Antibody variants against an archaeal RelE/ParE toxin

The target is an archaeal RelE/ParE family toxin of a type II toxin-antitoxin system: MYKVVFTAKARKQLVELPRPVAKRIVEKVEELAMDPFSQDIKKLAGMAFYRLRVGDYRIIFDMKNDELLVLIIKVGHRKEIYK

The starting antibody Fv, with heavy (HC) and light (LC) chains each numbered sequentially: VH: EVQLVESGGGLVQPGGSLRLSCAASGFTISDYIMNWVRQAPGKGLEWVGEILNKLFLSTTHYAESVKGRFTISRDDSKNSLYLQMNSLKTEDTAVYYCAREPAWSSLVKTPDSNKMPWGQGTTVTVSS VL: DIVMTQTPLSLSVTPGQPASISCKSSQSLDSDNGKSALNWVLQKPGQSPQRLIYEASNRDSGVPDRFSGSGSGTDFTLKISRVEAEDVGVYYCMQDYRRLTFGQGTKLEIK

Computed backbone of the complex, before any changes:
Amino acid sequence: MYKVVFTAKARKQLVELPRPVAKRIVEKVEELAMDPFSQDIKKLAGMAFYRLRVGDYRIIFDMKNDELLVLIIKVGHRKEIYK
Amino acid sequence: EVQLVESGGGLVQPGGSLRLSCAASGFTISDYIMNWVRQAPGKGLEWVGEILNKLFLSTTHYAESVKGRFTISRDDSKNSLYLQMNSLKTEDTAVYYCAREPAWSSLVKTPDSNKMPWGQGTTVTVSS
Amino acid sequence: DIVMTQTPLSLSVTPGQPASISCKSSQSLDSDNGKSALNWVLQKPGQSPQRLIYEASNRDSGVPDRFSGSGSGTDFTLKISRVEAEDVGVYYCMQDYRRLTFGQGTKLEIK
């Protein structure tokens, strides 16, 4: 099981979401930490990061396998997060 | 068993201060969003403020009517929630309840994590 | 803040008859998972509030089948199919889409 860490930016973004959405994202991030490869993840082209899809929202994260760490970098609506 | 017990209510003069406590048992208080809700005599429920769980940096928010006068804090070592009330006014007279929101994390390991327990309330009277 | 408006504010019901309480929110309480962040809370005389319904329509454990919640968006209803003497108290709608706000309450009495 991976250890999950949220950046300060990601935590602030979560606080600004509707609570039902934030709750679902937290639940999915916990599932990701248990089994990353069973989740709806994709490596972002040209970047070192992955995205986890939760409804209309995306979670951008880094996975550090040698540290067993999932670092949640940012969270947002799919229309706003990629730019 | 999940339980919330408020204490610290009493009679205080306008302009005075009072600190309310809410002792939690049967769950880890820092895993949950906690709220203070009050009820003036013969009136409805009024939200006072919240402290978010530790994941959200224990951020606090307040109703406009108490902002700047009331402060919510949590002591994780005592599994307790506090409401520091300063510059009290007669309109702050109420029964004060603490209430827990359902858990956000599926890793919270209590069978009651989806419940919303309330304490019994503690009475604050602000009067000359 | 999300404003919650209840109607009626007072309701007097003959035992065994149905009761219905309406709650309107100033903005949608729907989430992207098809659920609404709307709760019904009962405060019986001399007691602390207790939640009856969450997510608009789900009964908490121990809440009788005669209580049902419905609605979505901004419009919600609590129904009691057959009112019993133990149902007296004040019913509040409460949203948890963001920080909590409550309706004014509906006092249910037996006539």

Every structure and outcome here is a computed prediction, with no binding measured.

Q: Which direction is binding predicted to move with HC W104I + LC R98Y?

A: Upward. In CDR-H3, HC W104 lies against target R19, A22 and K23, while the smaller isoleucine keeps K23 and reaches the nonpolar V26. In CDR-L3, LC Y98 retains target P18 but gives up arginine's hydrogen bond to the E16 backbone. HC F56 also gains target A22. Neither swap can be credited alone, and both enter the reference, the best design so far, on which each round builds.

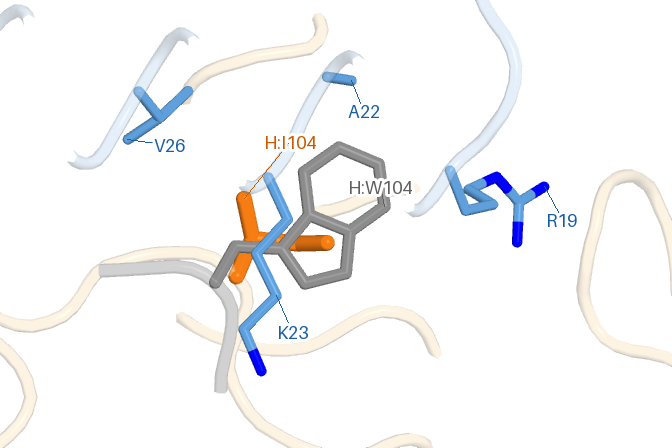
HC W104I, with the old side chain gray, the new one orange, and target R19, A22, K23 and V26 blue. Dashes in these pictures mark polar contacts in a single prediction; some don't hold up in repeat predictions, and the text doesn't count them.

Q: Where is LC D32H + LC Y97V expected to land relative to the reference?

A: Far below it, so the reference stands. In CDR-L1, histidine forfeits the salt bridge from LC D32 to target R24. In CDR-L3, valine keeps the backbone hydrogen bond to target R19 but loses tyrosine's contacts with P18 and P20. Aromatic rings pair well with prolines, and valine is probably too short to substitute.

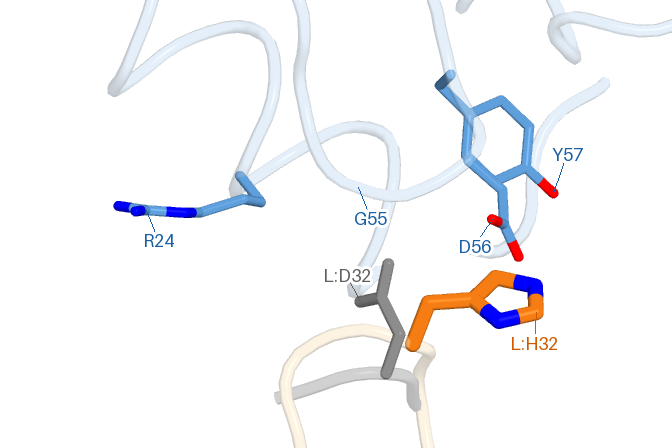
LC D32H beside target R24, D56 and Y57.

Q: Could HC S106I + HC L107G cost the binder some of its predicted grip?

A: No, the modelled grip tightens, and both CDR-H3 swaps join the reference. HC S106 hydrogen-bonds to target E30, whereas isoleucine nestles among F6, V26, V29 and E30. HC G107 replaces leucine's packing against target E30 with a backbone hydrogen bond, while HC S105 loses its own bond there. The pair plausibly covers a hydrophobic patch while leaving that glutamate a polar partner.

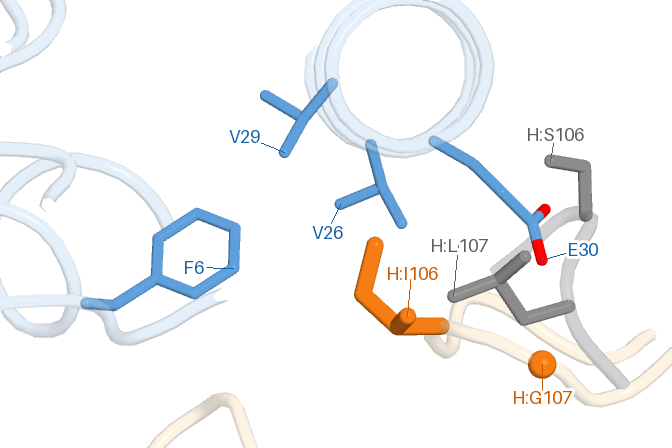
HC S106I + HC L107G near target F6, V26, V29 and E30, with the old binder overlaid on the new pose.

Q: Is HC I104D + LC R99E harmful or helpful to the modelled complex?

A: Very harmful, and both are dropped. HC D104 only grazes target K23 and E27 and abandons V26, while HC L55, F56 and I106 each lose hydrophobic contact. LC position 99 skims target R19 with either charge. Aspartate beside a nonpolar patch is the likelier cause, though the swaps are not separated.

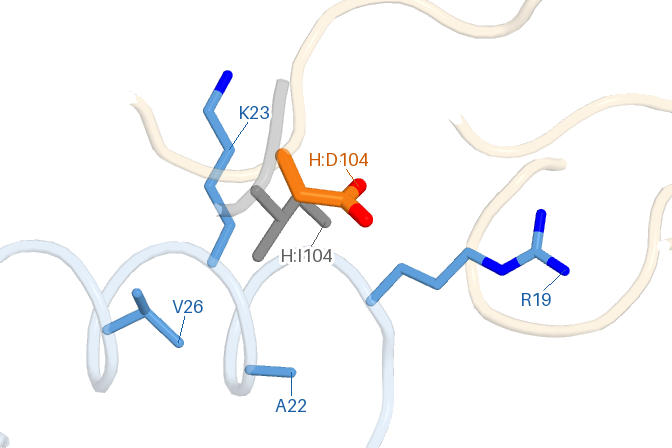
HC I104D with target R19, A22, K23 and V26.

Q: Which way does computed binding move with HC L55F?

A: Downward, so leucine stays. This CDR-H2 residue touches target F6, L14 and V26, and phenylalanine trades V26 for R11. HC F56, I104 and I106 also lose target A22, V26 and V29, respectively. The bulkier ring seems to unsettle its neighbours, despite being hydrophobic.

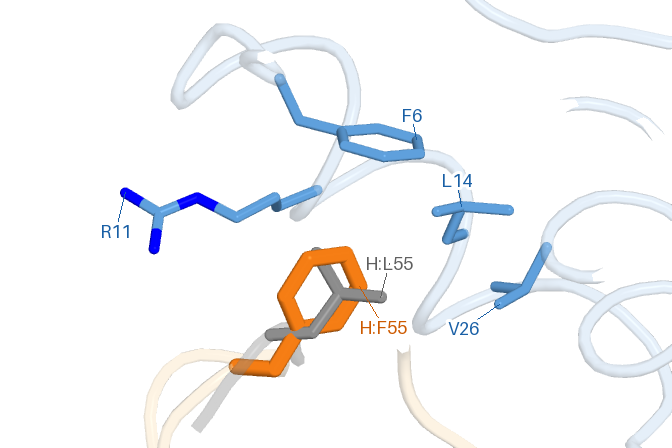
HC L55F among target F6, R11, L14 and V26.

Q: Where does the prediction place HC L55Y + HC G107K against the reference?

A: Far below it, and neither is kept. Tyrosine surrenders leucine's hydrophobic contacts and merely brushes target R11. Lysine rests against target E30 without glycine's backbone hydrogen bond. HC I106 picks up such a bond but loses target F6 and V29. The result fits a dislike of rings at HC 55, although lysine may share the blame.

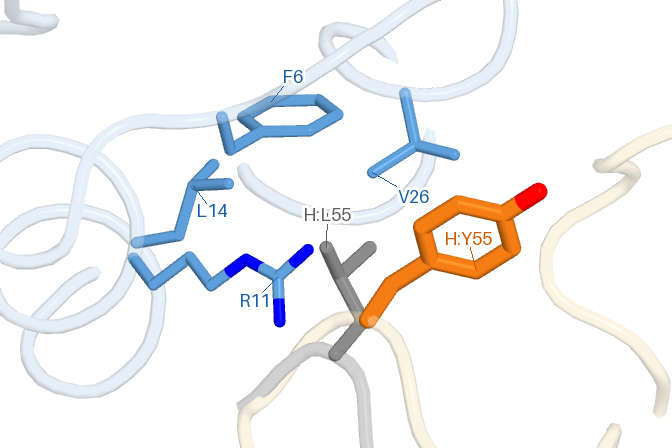
HC L55Y with target F6, R11, L14 and V26.

Q: Could HC G107R + LC A37M weaken the binder's predicted hold?

A: Yes, the modelled hold loosens greatly, so the reference remains. Arginine also contacts target E30 without the backbone bond. In CDR-L1, methionine reaches target P20, which alanine hardly meets. Other contacts form too, but HC L55, L57 and I106 lose target L14, K12 and F6, respectively. The additions apparently cannot make up for the losses.

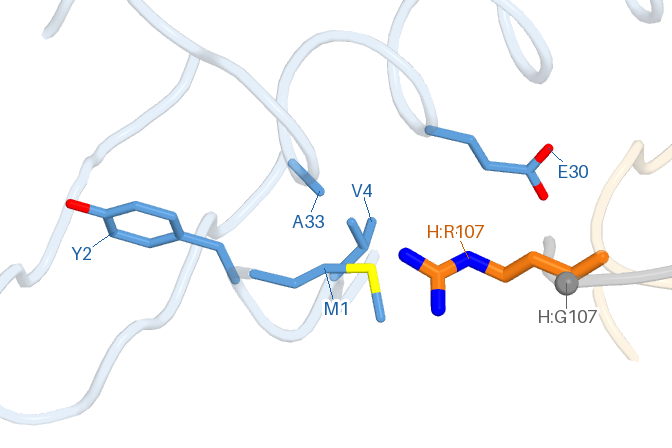
HC G107R near target Y2, V4, E30 and A33.

Q: Is HC I33Q + HC G107R predicted to harm or help the complex?

A: To harm it, and both are set aside. In CDR-H1, glutamine loses isoleucine's contact with target R19. With HC R107, the backbone bond to target E30 again disappears, as do the contacts of HC L55 with target L14 and HC I106 with target F6. The repetition suggests that glycine lets this loop seat better than a long, basic residue does.

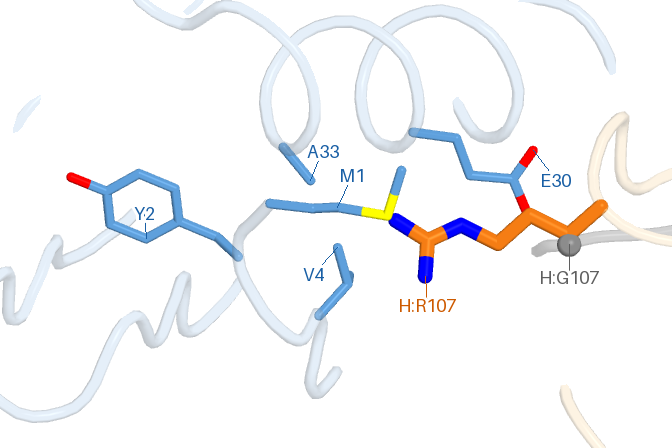
HC G107R alongside target M1, Y2, V4 and E30.

Q: Which direction does modelled binding take with HC V108N + LC Y97W?

A: It stays about flat, leaving the reference unchanged. Tryptophan preserves tyrosine's contacts with target P18 and P20 and the backbone bond to R19. In CDR-H3, HC V108 is only marginally near target E30, so asparagine has little to lose. A few contacts elsewhere slip without evident cost.

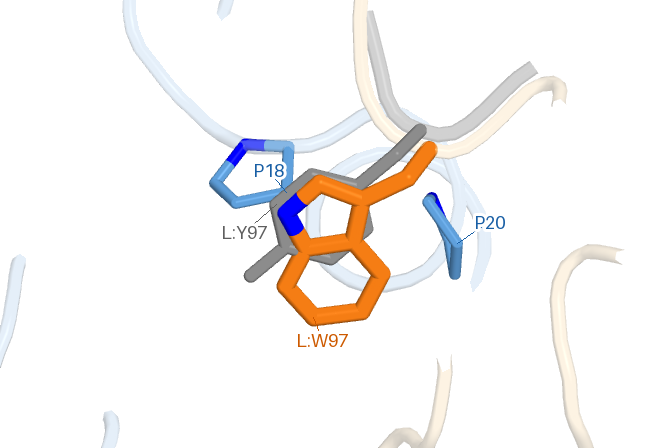
LC Y97W beside target P18 and P20.

Q: Where is LC Y97F + LC R99K predicted to land relative to the reference?

A: On par, and neither is adopted. Phenylalanine keeps both target prolines and the backbone bond to R19, suggesting that tyrosine's hydroxyl is dispensable. Lysine, like arginine, stays at the fringe of target R19.

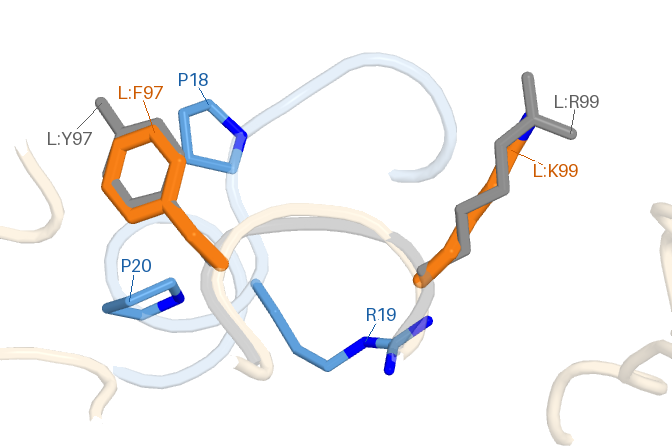
LC Y97F + LC R99K with target P18, R19 and P20.

Q: Could HC I106L + LC Y97L cost the binder some computed grip?

A: Yes, the predicted grip loosens, and both are discarded. HC L106 retains target F6, V26 and E30 but exchanges V29 for V4. LC L97 keeps all of tyrosine's partners. The contacts alone explain little here, though altered branching or the missing ring could worsen the fit.

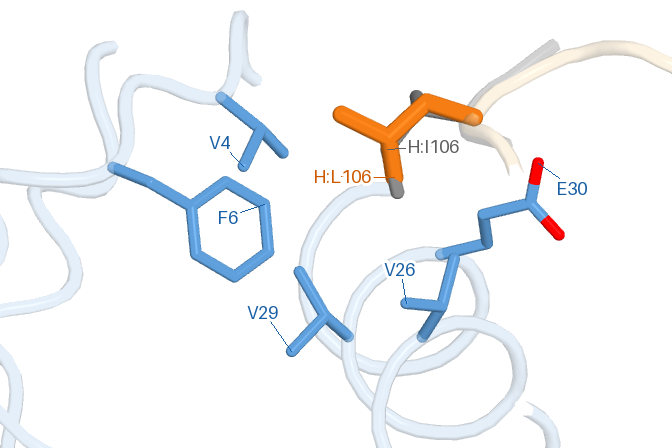
HC I106L among target V4, F6, V26, V29 and E30.

Q: Is LC D32G + LC Y97F harmful or helpful in the prediction?

A: Neither; it is roughly neutral, and the reference holds. Glycine removes the salt bridge to target R24 and a hydrogen bond to the D56 backbone, but also relieves a close approach to the like charge of D56. That relief, with a new backbone bond from LC S31 to target R24, may offset the loss. LC F97 again covers the target prolines.

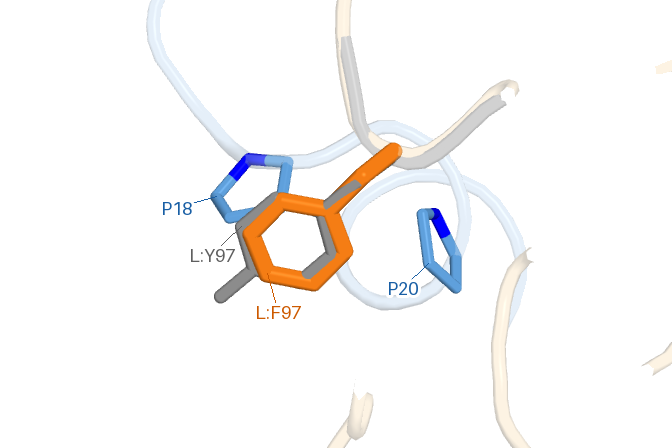
LC Y97F next to target P18 and P20.

Q: Which way is binding expected to move with HC I33H?

A: Upward, and histidine enters the reference. Both side chains lie against target R19, and no other contact changes, so the contacts do not explain the gain. A flat ring may suit arginine's flat charged group, which would also fit flexible glutamine failing to hold it.

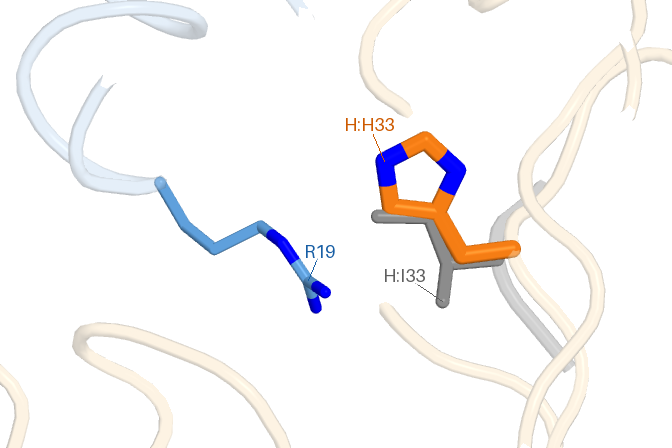
HC I33H beside target R19.

Q: Where does LC D96N land against the reference in predicted binding?

A: On par, so aspartate stays. Either residue at this CDR-L3 position only skirts target R19 and P20, which probably explains why removing the charge matters little.

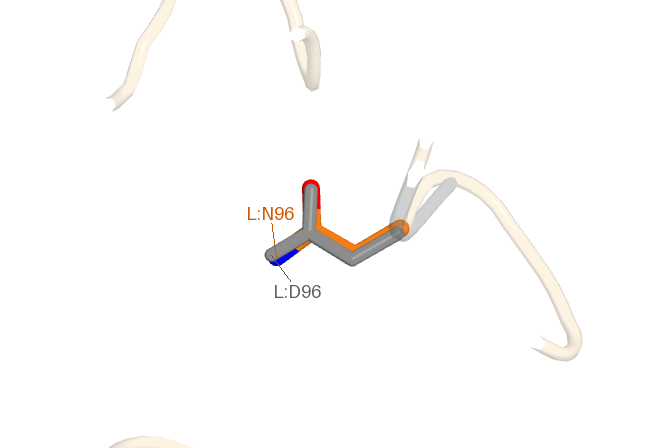
LC D96N, with no target residue close enough to draw.

Q: Could LC D32I loosen the modelled grip?

A: No, the predicted grip stays much as before, as does the reference. Isoleucine exchanges the salt bridge to target R24 for packing against V21, R24 and Y57. This part of the target appears to accept either kind of interaction.

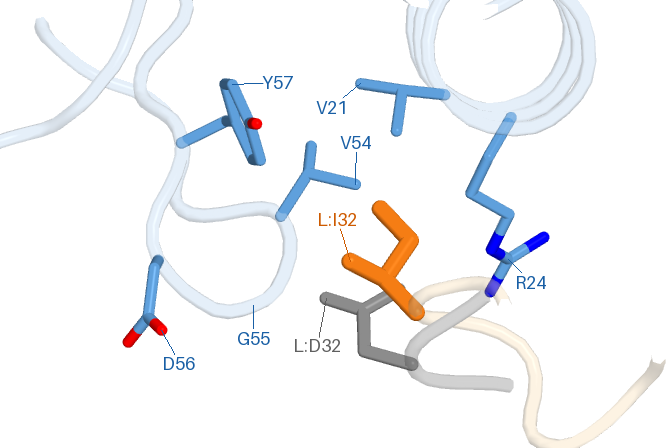
LC D32I near target V21, R24, D56 and Y57.

Q: Is HC L57W harmful or helpful to the computed complex?

A: Very harmful, so leucine remains. In CDR-H2, HC L57 lies along target R11 and K12, whereas tryptophan spreads over F6, R11, L14 and V15. HC L55 loses target F6 and L14, and HC I104 loses target V26. The large ring seems to win its contacts by displacing a better-fitting neighbour.

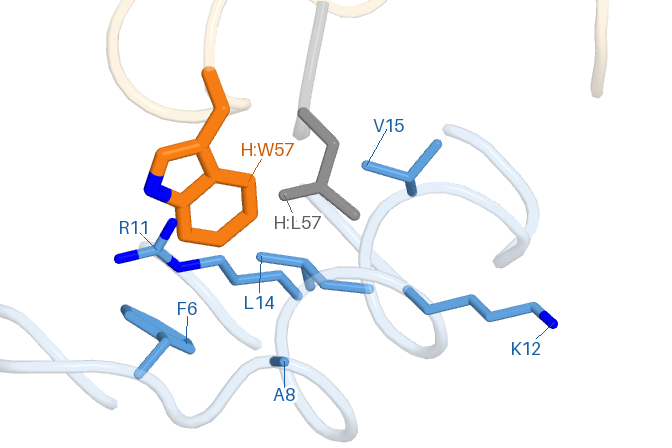
HC L57W with target F6, R11, K12, L14 and V15.

The best design overall carries HC I33H + HC W104I + HC S106I + HC L107G + LC R98Y and is predicted to bind far better than the start: VH: EVQLVESGGGLVQPGGSLRLSCAASGFTISDYHMNWVRQAPGKGLEWVGEILNKLFLSTTHYAESVKGRFTISRDDSKNSLYLQMNSLKTEDTAVYYCAREPAISIGVKTPDSNKMPWGQGTTVTVSS VL: DIVMTQTPLSLSVTPGQPASISCKSSQSLDSDNGKSALNWVLQKPGQSPQRLIYEASNRDSGVPDRFSGSGSGTDFTLKISRVEAEDVGVYYCMQDYYRLTFGQGTKLEIK

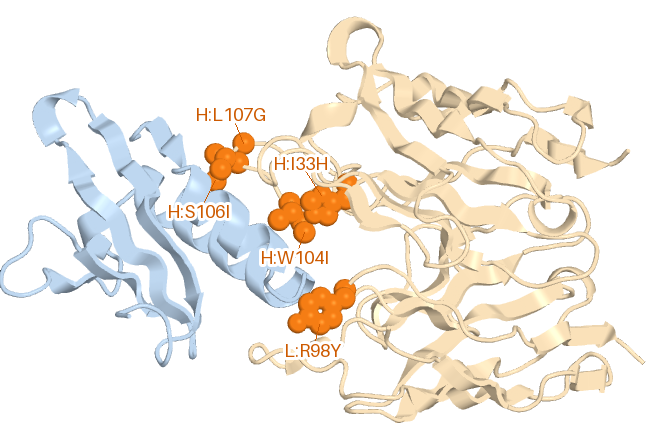
The whole final complex, with the target pale blue, the binder pale orange and side chains that differ from the start as orange spheres.

The predictions favor covering the target's hydrophobic patch of F6, L14, V26 and V29 with medium-sized aliphatic side chains: leucine at HC 55 and isoleucine at HC 104 and 106, flanked by HC F56 and L57. They also favor glycine at HC 107, whose backbone bonds to target E30, although the CDR-H3 preferences all come from paired swaps.

Around target R19, the favored design has salt bridges from HC E50 and E101, which are never varied, and histidine at HC 33. Target P18 and P20 appear best served by an aromatic ring at LC 97, whether tyrosine, phenylalanine or tryptophan. LC 32 and 96 tolerate losing their charge.

The predictions argue against rings at HC 55, tryptophan at HC 57 and, less directly, aspartate at HC 104, long basic residues at HC 107 and aliphatic replacements at LC 97. They favor side chains that fit their own spot while leaving their neighbours seated.